# Side-chain swaps in an antibody Fv against ribosomal protein uL29

The target is large ribosomal subunit protein uL29 from Candidatus Thorarchaeota.

Target sequence: MVRLTSKDIRKLTPAERQKNLDDLYDEMSRIRIESATGGGTQNPYRIRNVRRAIARILTIQHQEEPEASE

Starting Fv, numbered sequentially along each chain, with its residues marked VH or VL to distinguish them from the target's: VH: EVQLVESGGGLVQPGGSLRLSCAASGFDFDSYWMHWVRQAPGKGLEWVAKIHSLAGLTYYADSVKGRFTISADTSKNTAYLQMNSLRAEDTAVYYCSRGLRPGGRDNLGYWGQGTLVTVSS VL: DIQMTQSPSSLSASVGDRVTITCRASQDIRKYLAWYQQKPGKAPKLLIYSTSTLQSGVPSRFSGSRSGTDFTLTISSLQPEDFATYYCQQNYRLRSLTFGQGTKVEIK

All structures here are models, and the effects on binding are computed estimates that no experiment has tested.

## VH Ser31Asp

The first candidate, VH Ser31Asp in CDR-H1, is predicted to bind better than the starting Fv. The serine only grazes target Met28 and Arg51. The aspartate forms a salt bridge with Arg32, rests against Tyr25 and hydrogen-bonds to it through the backbone, while nearby VH Asp28 also settles against Arg32. A carboxylate probably suits this spot because it complements the arginine's charge. This candidate becomes the current lead.

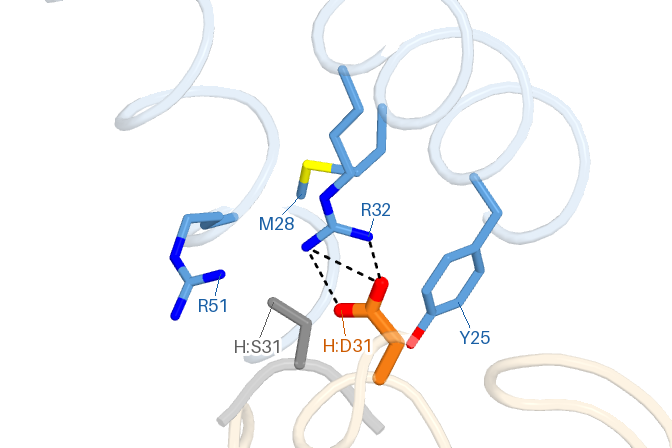
VH Ser31Asp, with the old side chain in gray, the new one in orange, and target Tyr25, Met28, Arg32 and Arg51 in blue. The close-ups each come from a single predicted structure, whose polar contacts are dashed; only those that persist from model to model count as bonds in the text.

## VH Asp28Glu, Asp31Ser, Leu100Pro and Gly104Ser

With these four swaps, computed binding goes down. VH Glu28 preserves the salt bridge to Arg32, but the restored VH Ser31 gives up its own and keeps only the backbone bond to Tyr25. In CDR-H3, VH Pro100 stays clear of the target and VH Ser104 just brushes Gln18. Undoing the previous gain is a likely contributor, and a new salt bridge from VH Arg101 to Asp26 does not rescue the set.

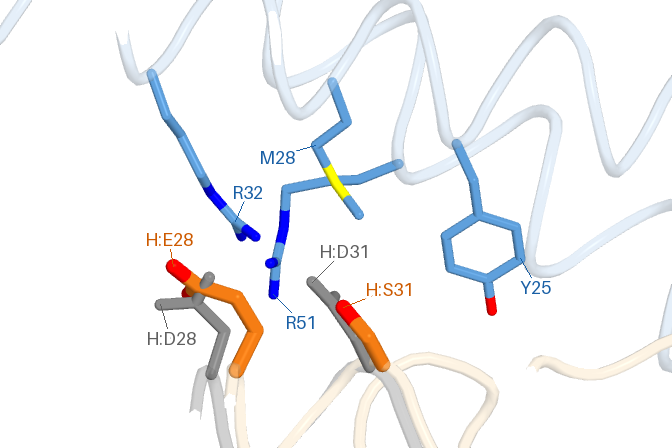
VH Asp31Ser and Asp28Glu beside target Tyr25, Met28, Arg32 and Arg51.

## VH Lys50Thr, Leu54Trp and Gly103Phe with VL Gln27Ile

This combination is predicted to be severely damaging. In the current lead, VH Lys50 hydrogen-bonds to His62, VH Leu54 lies against Arg51 and Ile54, and VH Gly103 skims the helical surface around Leu21, while VL Gln27 makes no lasting contact. The candidate cannot be placed reliably on the target, so its contacts cannot be read. Added bulk and a lost hydrogen bond are both possible causes.

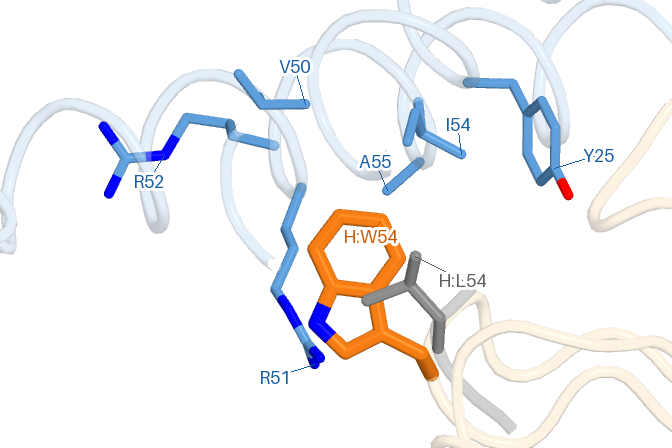
VH Leu54Trp with target Tyr25, Val50, Arg51, Arg52, Ile54 and Ala55.

## VH Leu100Pro

On its own, VH Leu100Pro is expected to reduce affinity. Neither side chain engages the target, yet the hydrogen bond from VH His52 to Tyr25 disappears. Proline restricts the backbone and lacks an amide hydrogen, so it may reshape CDR-H3 and disturb its neighbors. It may also account for part of the loss in the second candidate.

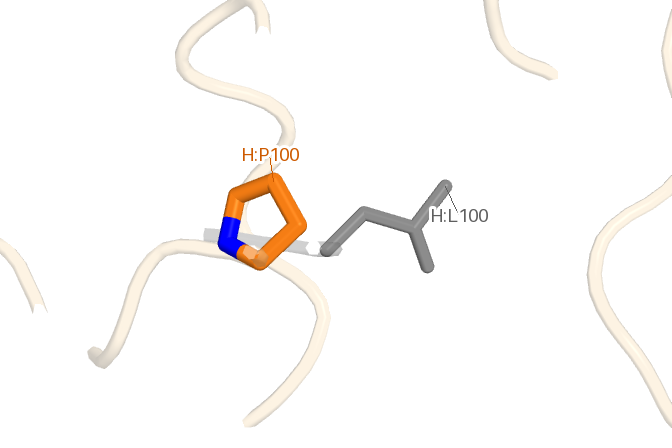
VH Leu100Pro, with no target residue near enough to draw.

## VH Leu54Val, Pro102Gly and Gly103Phe with VL Gln27Leu

Together, these swaps are predicted to destabilize the complex substantially. The shorter VH Val54 keeps Arg51 but no longer reaches Ile54, and VH Gly102 all but loses the proline's contact with Tyr25. VH Phe103 does find Leu21, Asp22 and Tyr25, while VL Leu27 stays unengaged. The hydrogen bonds from VH Lys50 to His62 and VH His52 to Tyr25 both vanish, so the ring's new packing comes alongside losses across the site.

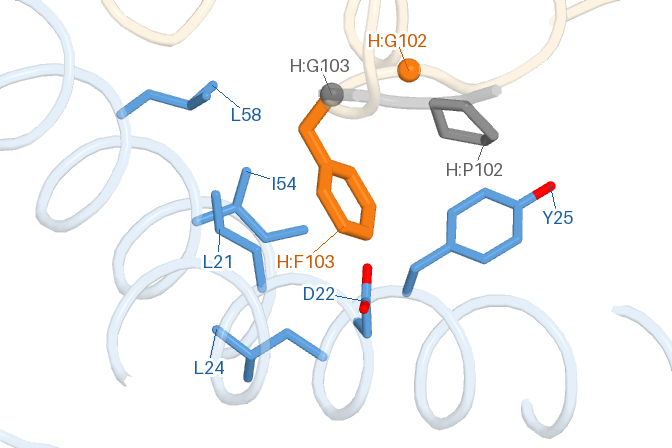
VH Gly103Phe and Pro102Gly near target Leu21, Asp22, Leu24, Tyr25, Ile54 and Leu58.

## VH Ser53Ala, Pro102Ala and Leu108Phe with VL Lys31Ser

The candidate carrying these swaps is predicted to bind worse. VH Ala102 still meets Tyr25 as the proline did, the other three positions remain off the target, and the VH Gly103 backbone even gains a hydrogen bond to Gln18. The contacts do not explain the decline.

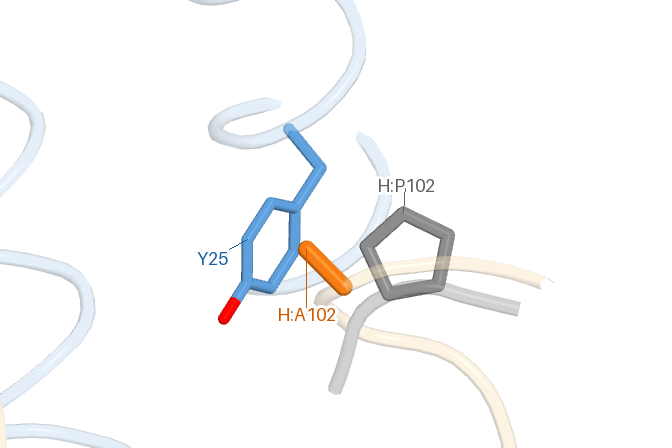
VH Pro102Ala next to target Tyr25.

## VH Asp28Glu and Gly103Tyr with VL Gln27Leu and Arg95Tyr

Computed binding falls with this set. VH Tyr103 lies across Gln18, Leu21, Asp22 and Tyr25 and hydrogen-bonds to Asp22. However, VH Glu28 touches Arg32 without a salt bridge, VL Tyr95 trades His62 for Pro66, and VL Leu27 contacts nothing. Hydrogen bonds from VH Asp31 and VH His52 to Tyr25 are lost, as is that from VH Lys50 to His62. A ring at VH 103 may shift the Fv off these anchors, though the accompanying swaps could also be responsible.

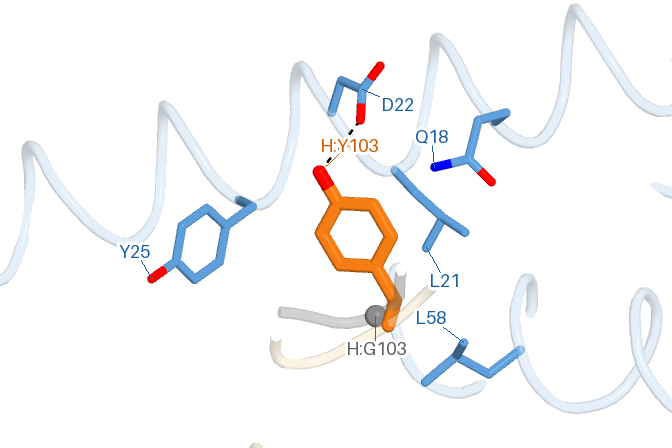
VH Gly103Tyr with target Gln18, Leu21, Asp22, Tyr25 and Leu58.

## VH Gly99Asp

VH Gly99Asp, at the base of CDR-H3, is predicted to be tolerated, with essentially no change in binding. Neither residue reaches the target. Glu65 exchanges its salt bridge with VL Arg93 for one with VH Arg105, which may be an even trade. The current lead stays.

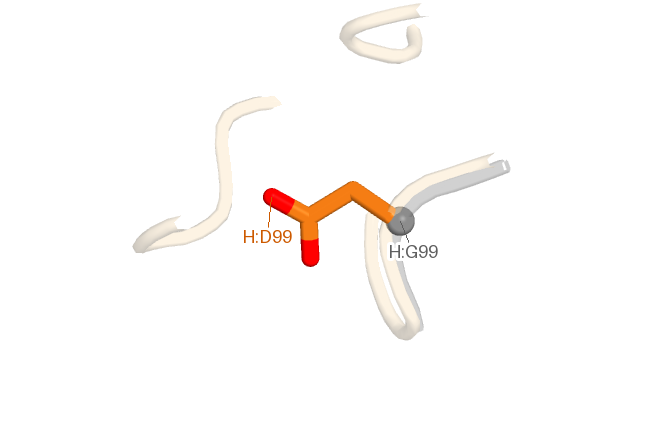
VH Gly99Asp, with no target residue within drawing range.

## VL Arg93Val

In CDR-L3, VL Arg93Val is expected to reduce affinity sharply. The arginine forms a salt bridge with Glu65 and hydrogen-bonds to the Pro66 backbone in the target's acidic tail, whereas valine only leans on Glu65. Contacts also fall away between VH Leu54 and Ile54, VH Leu57 and Thr59, and VL Arg95 and His62. This spread suggests that the short, β-branched side chain alters how the whole Fv sits.

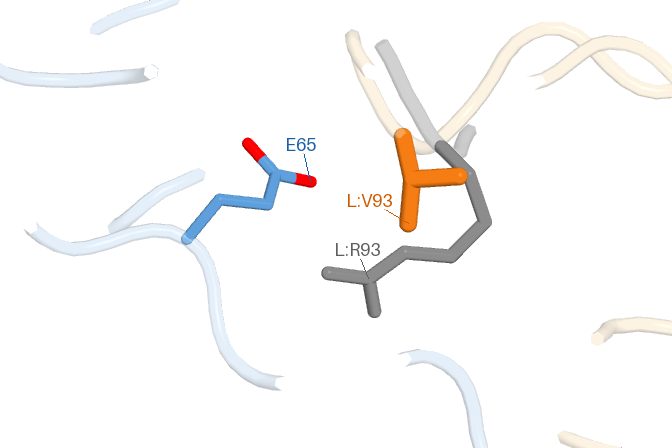
VL Arg93Val beside target Glu65, with the previous binder superimposed on the new pose.

## VH Leu54Tyr, Leu57Phe, Arg101Lys and Pro102Val

These four swaps are predicted to make binding much worse. In CDR-H2, VH Tyr54 exchanges Ile54 for Ala55, and VH Phe57 extends beyond Leu58 and Thr59 to His62. VH Lys101 and VH Val102 both touch Tyr25. Meanwhile, VH Asp28 loses Arg32 altogether and VH Asp31 loses its backbone bond to Tyr25. The larger rings may lever CDR-H1 out of position, but no swap here is tested alone.

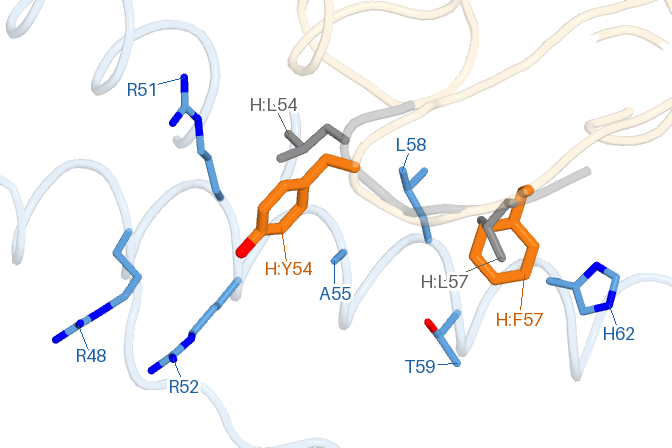
VH Leu54Tyr and Leu57Phe facing target Arg48, Arg51, Arg52, Ala55, Leu58, Thr59 and His62.

## VH Asp28Ile, Gly99Asn, Gly104Ser and Asp106Asn

This group of swaps is expected to enhance affinity. VH Ile28 gives up the salt bridge to Arg32 but stays against it, plausibly along the arginine's aliphatic stem, while VH Asp31 still supplies a countercharge. None of the three altered CDR-H3 residues holds a contact with the target, although the VH Gly103 backbone now hydrogen-bonds to Gln18. Replacing glycines may steady the loop, and removing the charge at VH 106 may help near the acidic tail, but the credit cannot be divided. All four swaps carry forward as the current lead.

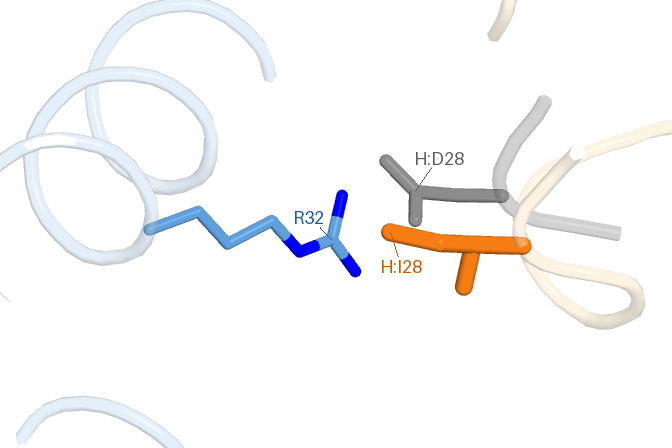
VH Asp28Ile alongside target Arg32.

## VH Trp33Leu, Leu57Thr, Pro102Trp and Gly103Met

Computed binding drops steeply with these swaps. Each replaces an interface residue: VH Trp33 against His62, VH Leu57 against Leu58 and Thr59, VH Pro102 against Tyr25, and VH Gly103 bonded to Gln18. Modeling yields no dependable arrangement of the new complex. Shrinking two packing residues while enlarging the CDR-H3 tip may simply spoil the fit.

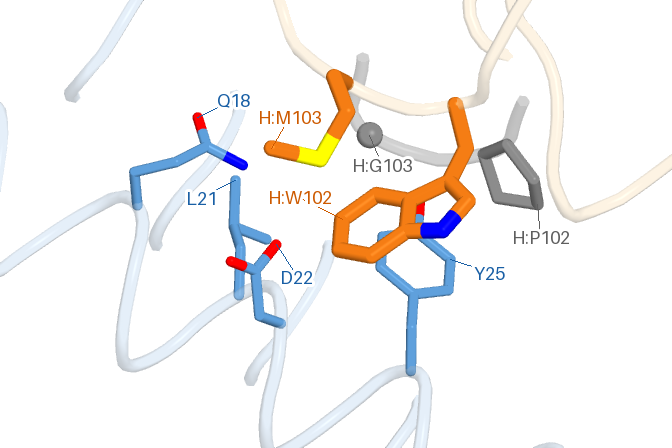
VH Gly103Met and Pro102Trp with target Gln18, Leu21, Asp22 and Tyr25.

## VL Arg93Leu

VL Arg93Leu leaves predicted binding about where it was, and the current lead is retained. Leucine touches Glu65 but gives up the salt bridge, the bond to the Pro66 backbone, and contact with Glu67 and Ala68. Positive charge therefore appears dispensable here. Unlike valine, leucine costs no contacts elsewhere, perhaps because it branches farther from the backbone, although the two were tried in different leads.

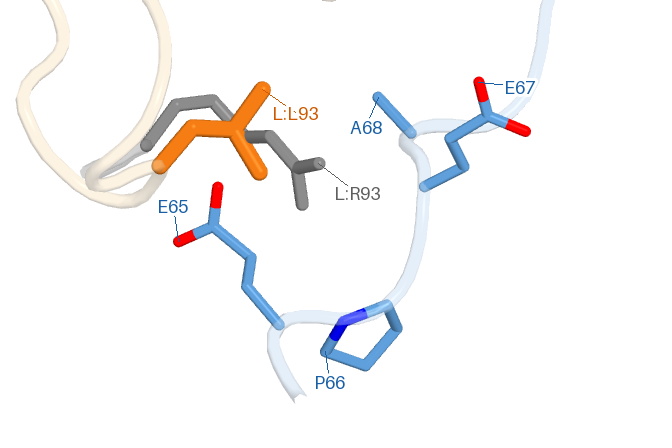
VL Arg93Leu near target Glu65, Pro66, Glu67 and Ala68.

## VL Arg95Lys

The conservative swap VL Arg95Lys is predicted to be neutral. Lysine keeps the contact with His62 and the backbone bond to Glu65, moves the salt bridge from Glu65 to Glu67, and adds hydrogen bonds to the backbones of His62 and Glu65. The tail seems able to accommodate either cation, and the swap is not adopted.

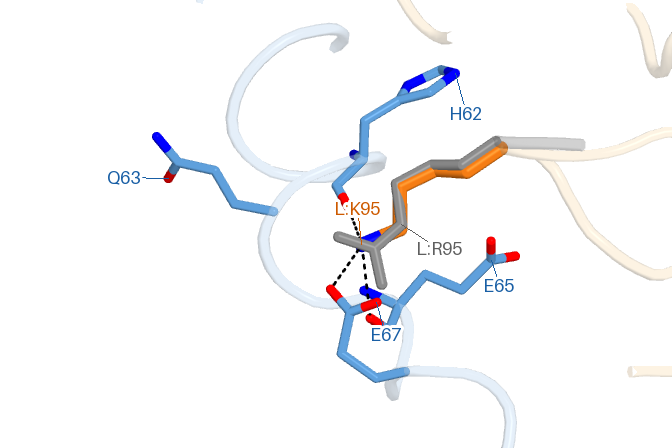
VL Arg95Lys among target His62, Gln63, Glu65 and Glu67.

## VL Leu94Tyr

With VL Leu94Tyr, computed binding scarcely moves. Tyrosine covers Gln61, His62 and Glu65 just as leucine does and keeps the backbone bond to Glu65, while VL Arg95 gains a bond to the His62 backbone. There appears to be room for a ring but little reward for it, so leucine stays.

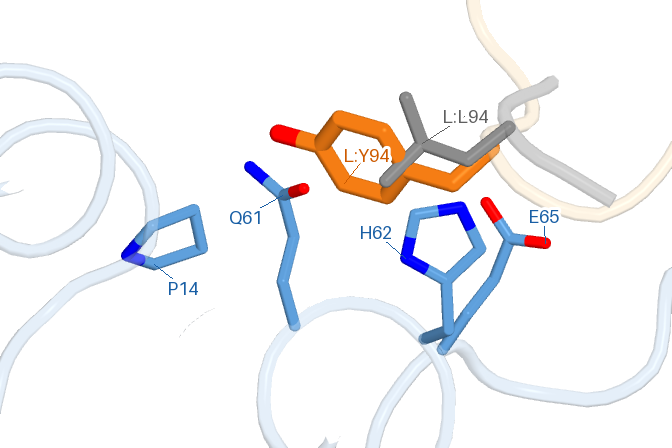
VL Leu94Tyr with target Pro14, Gln61, His62 and Glu65.

## The final design and what uL29 wants

The best design combines VH Asp28Ile, Ser31Asp, Gly99Asn, Gly104Ser and Asp106Asn with an unchanged VL. It is predicted to bind far better than the start, through a confidently modeled interface.

Final sequence: VH: EVQLVESGGGLVQPGGSLRLSCAASGFIFDDYWMHWVRQAPGKGLEWVAKIHSLAGLTYYADSVKGRFTISADTSKNTAYLQMNSLRAEDTAVYYCSRNLRPGSRNNLGYWGQGTLVTVSS VL: DIQMTQSPSSLSASVGDRVTITCRASQDIRKYLAWYQQKPGKAPKLLIYSTSTLQSGVPSRFSGSRSGTDFTLTISSLQPEDFATYYCQQNYRLRSLTFGQGTKVEIK

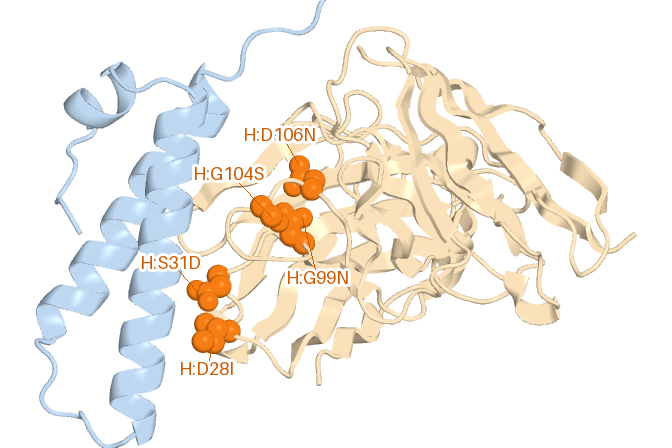
The final complex, with the target in pale blue, the Fv in pale orange, and side chains that differ from the start as orange spheres.

The predictions favor acidic side chains opposite the target's arginines: VH Asp31 at Arg32, the only gain traced to a single swap, and VH Asp30 at Arg51. With that pairing in place, VH 28 can be hydrophobic. Tyr25 is held by VH Asp31, VH His52 and VH Pro102, and candidates that lose its hydrogen bonds are consistently predicted to bind worse.

Along the helix from Ile54 to His62, the models favor keeping the leucines at VH 54 and 57, with VH Trp33, VH Lys50 and VH Tyr59 around His62. The acidic tail is more permissive, accepting arginine or leucine at VL 93, leucine or tyrosine at VL 94, and arginine or lysine at VL 95.

The clearest swaps to avoid are proline at VH 100 and valine at VL 93. Bulky residues at VH 103 and aromatics at VH 54 also accompany predicted losses every time, though only in combinations. Added packing on this target appears to be a poor trade when established polar contacts give way.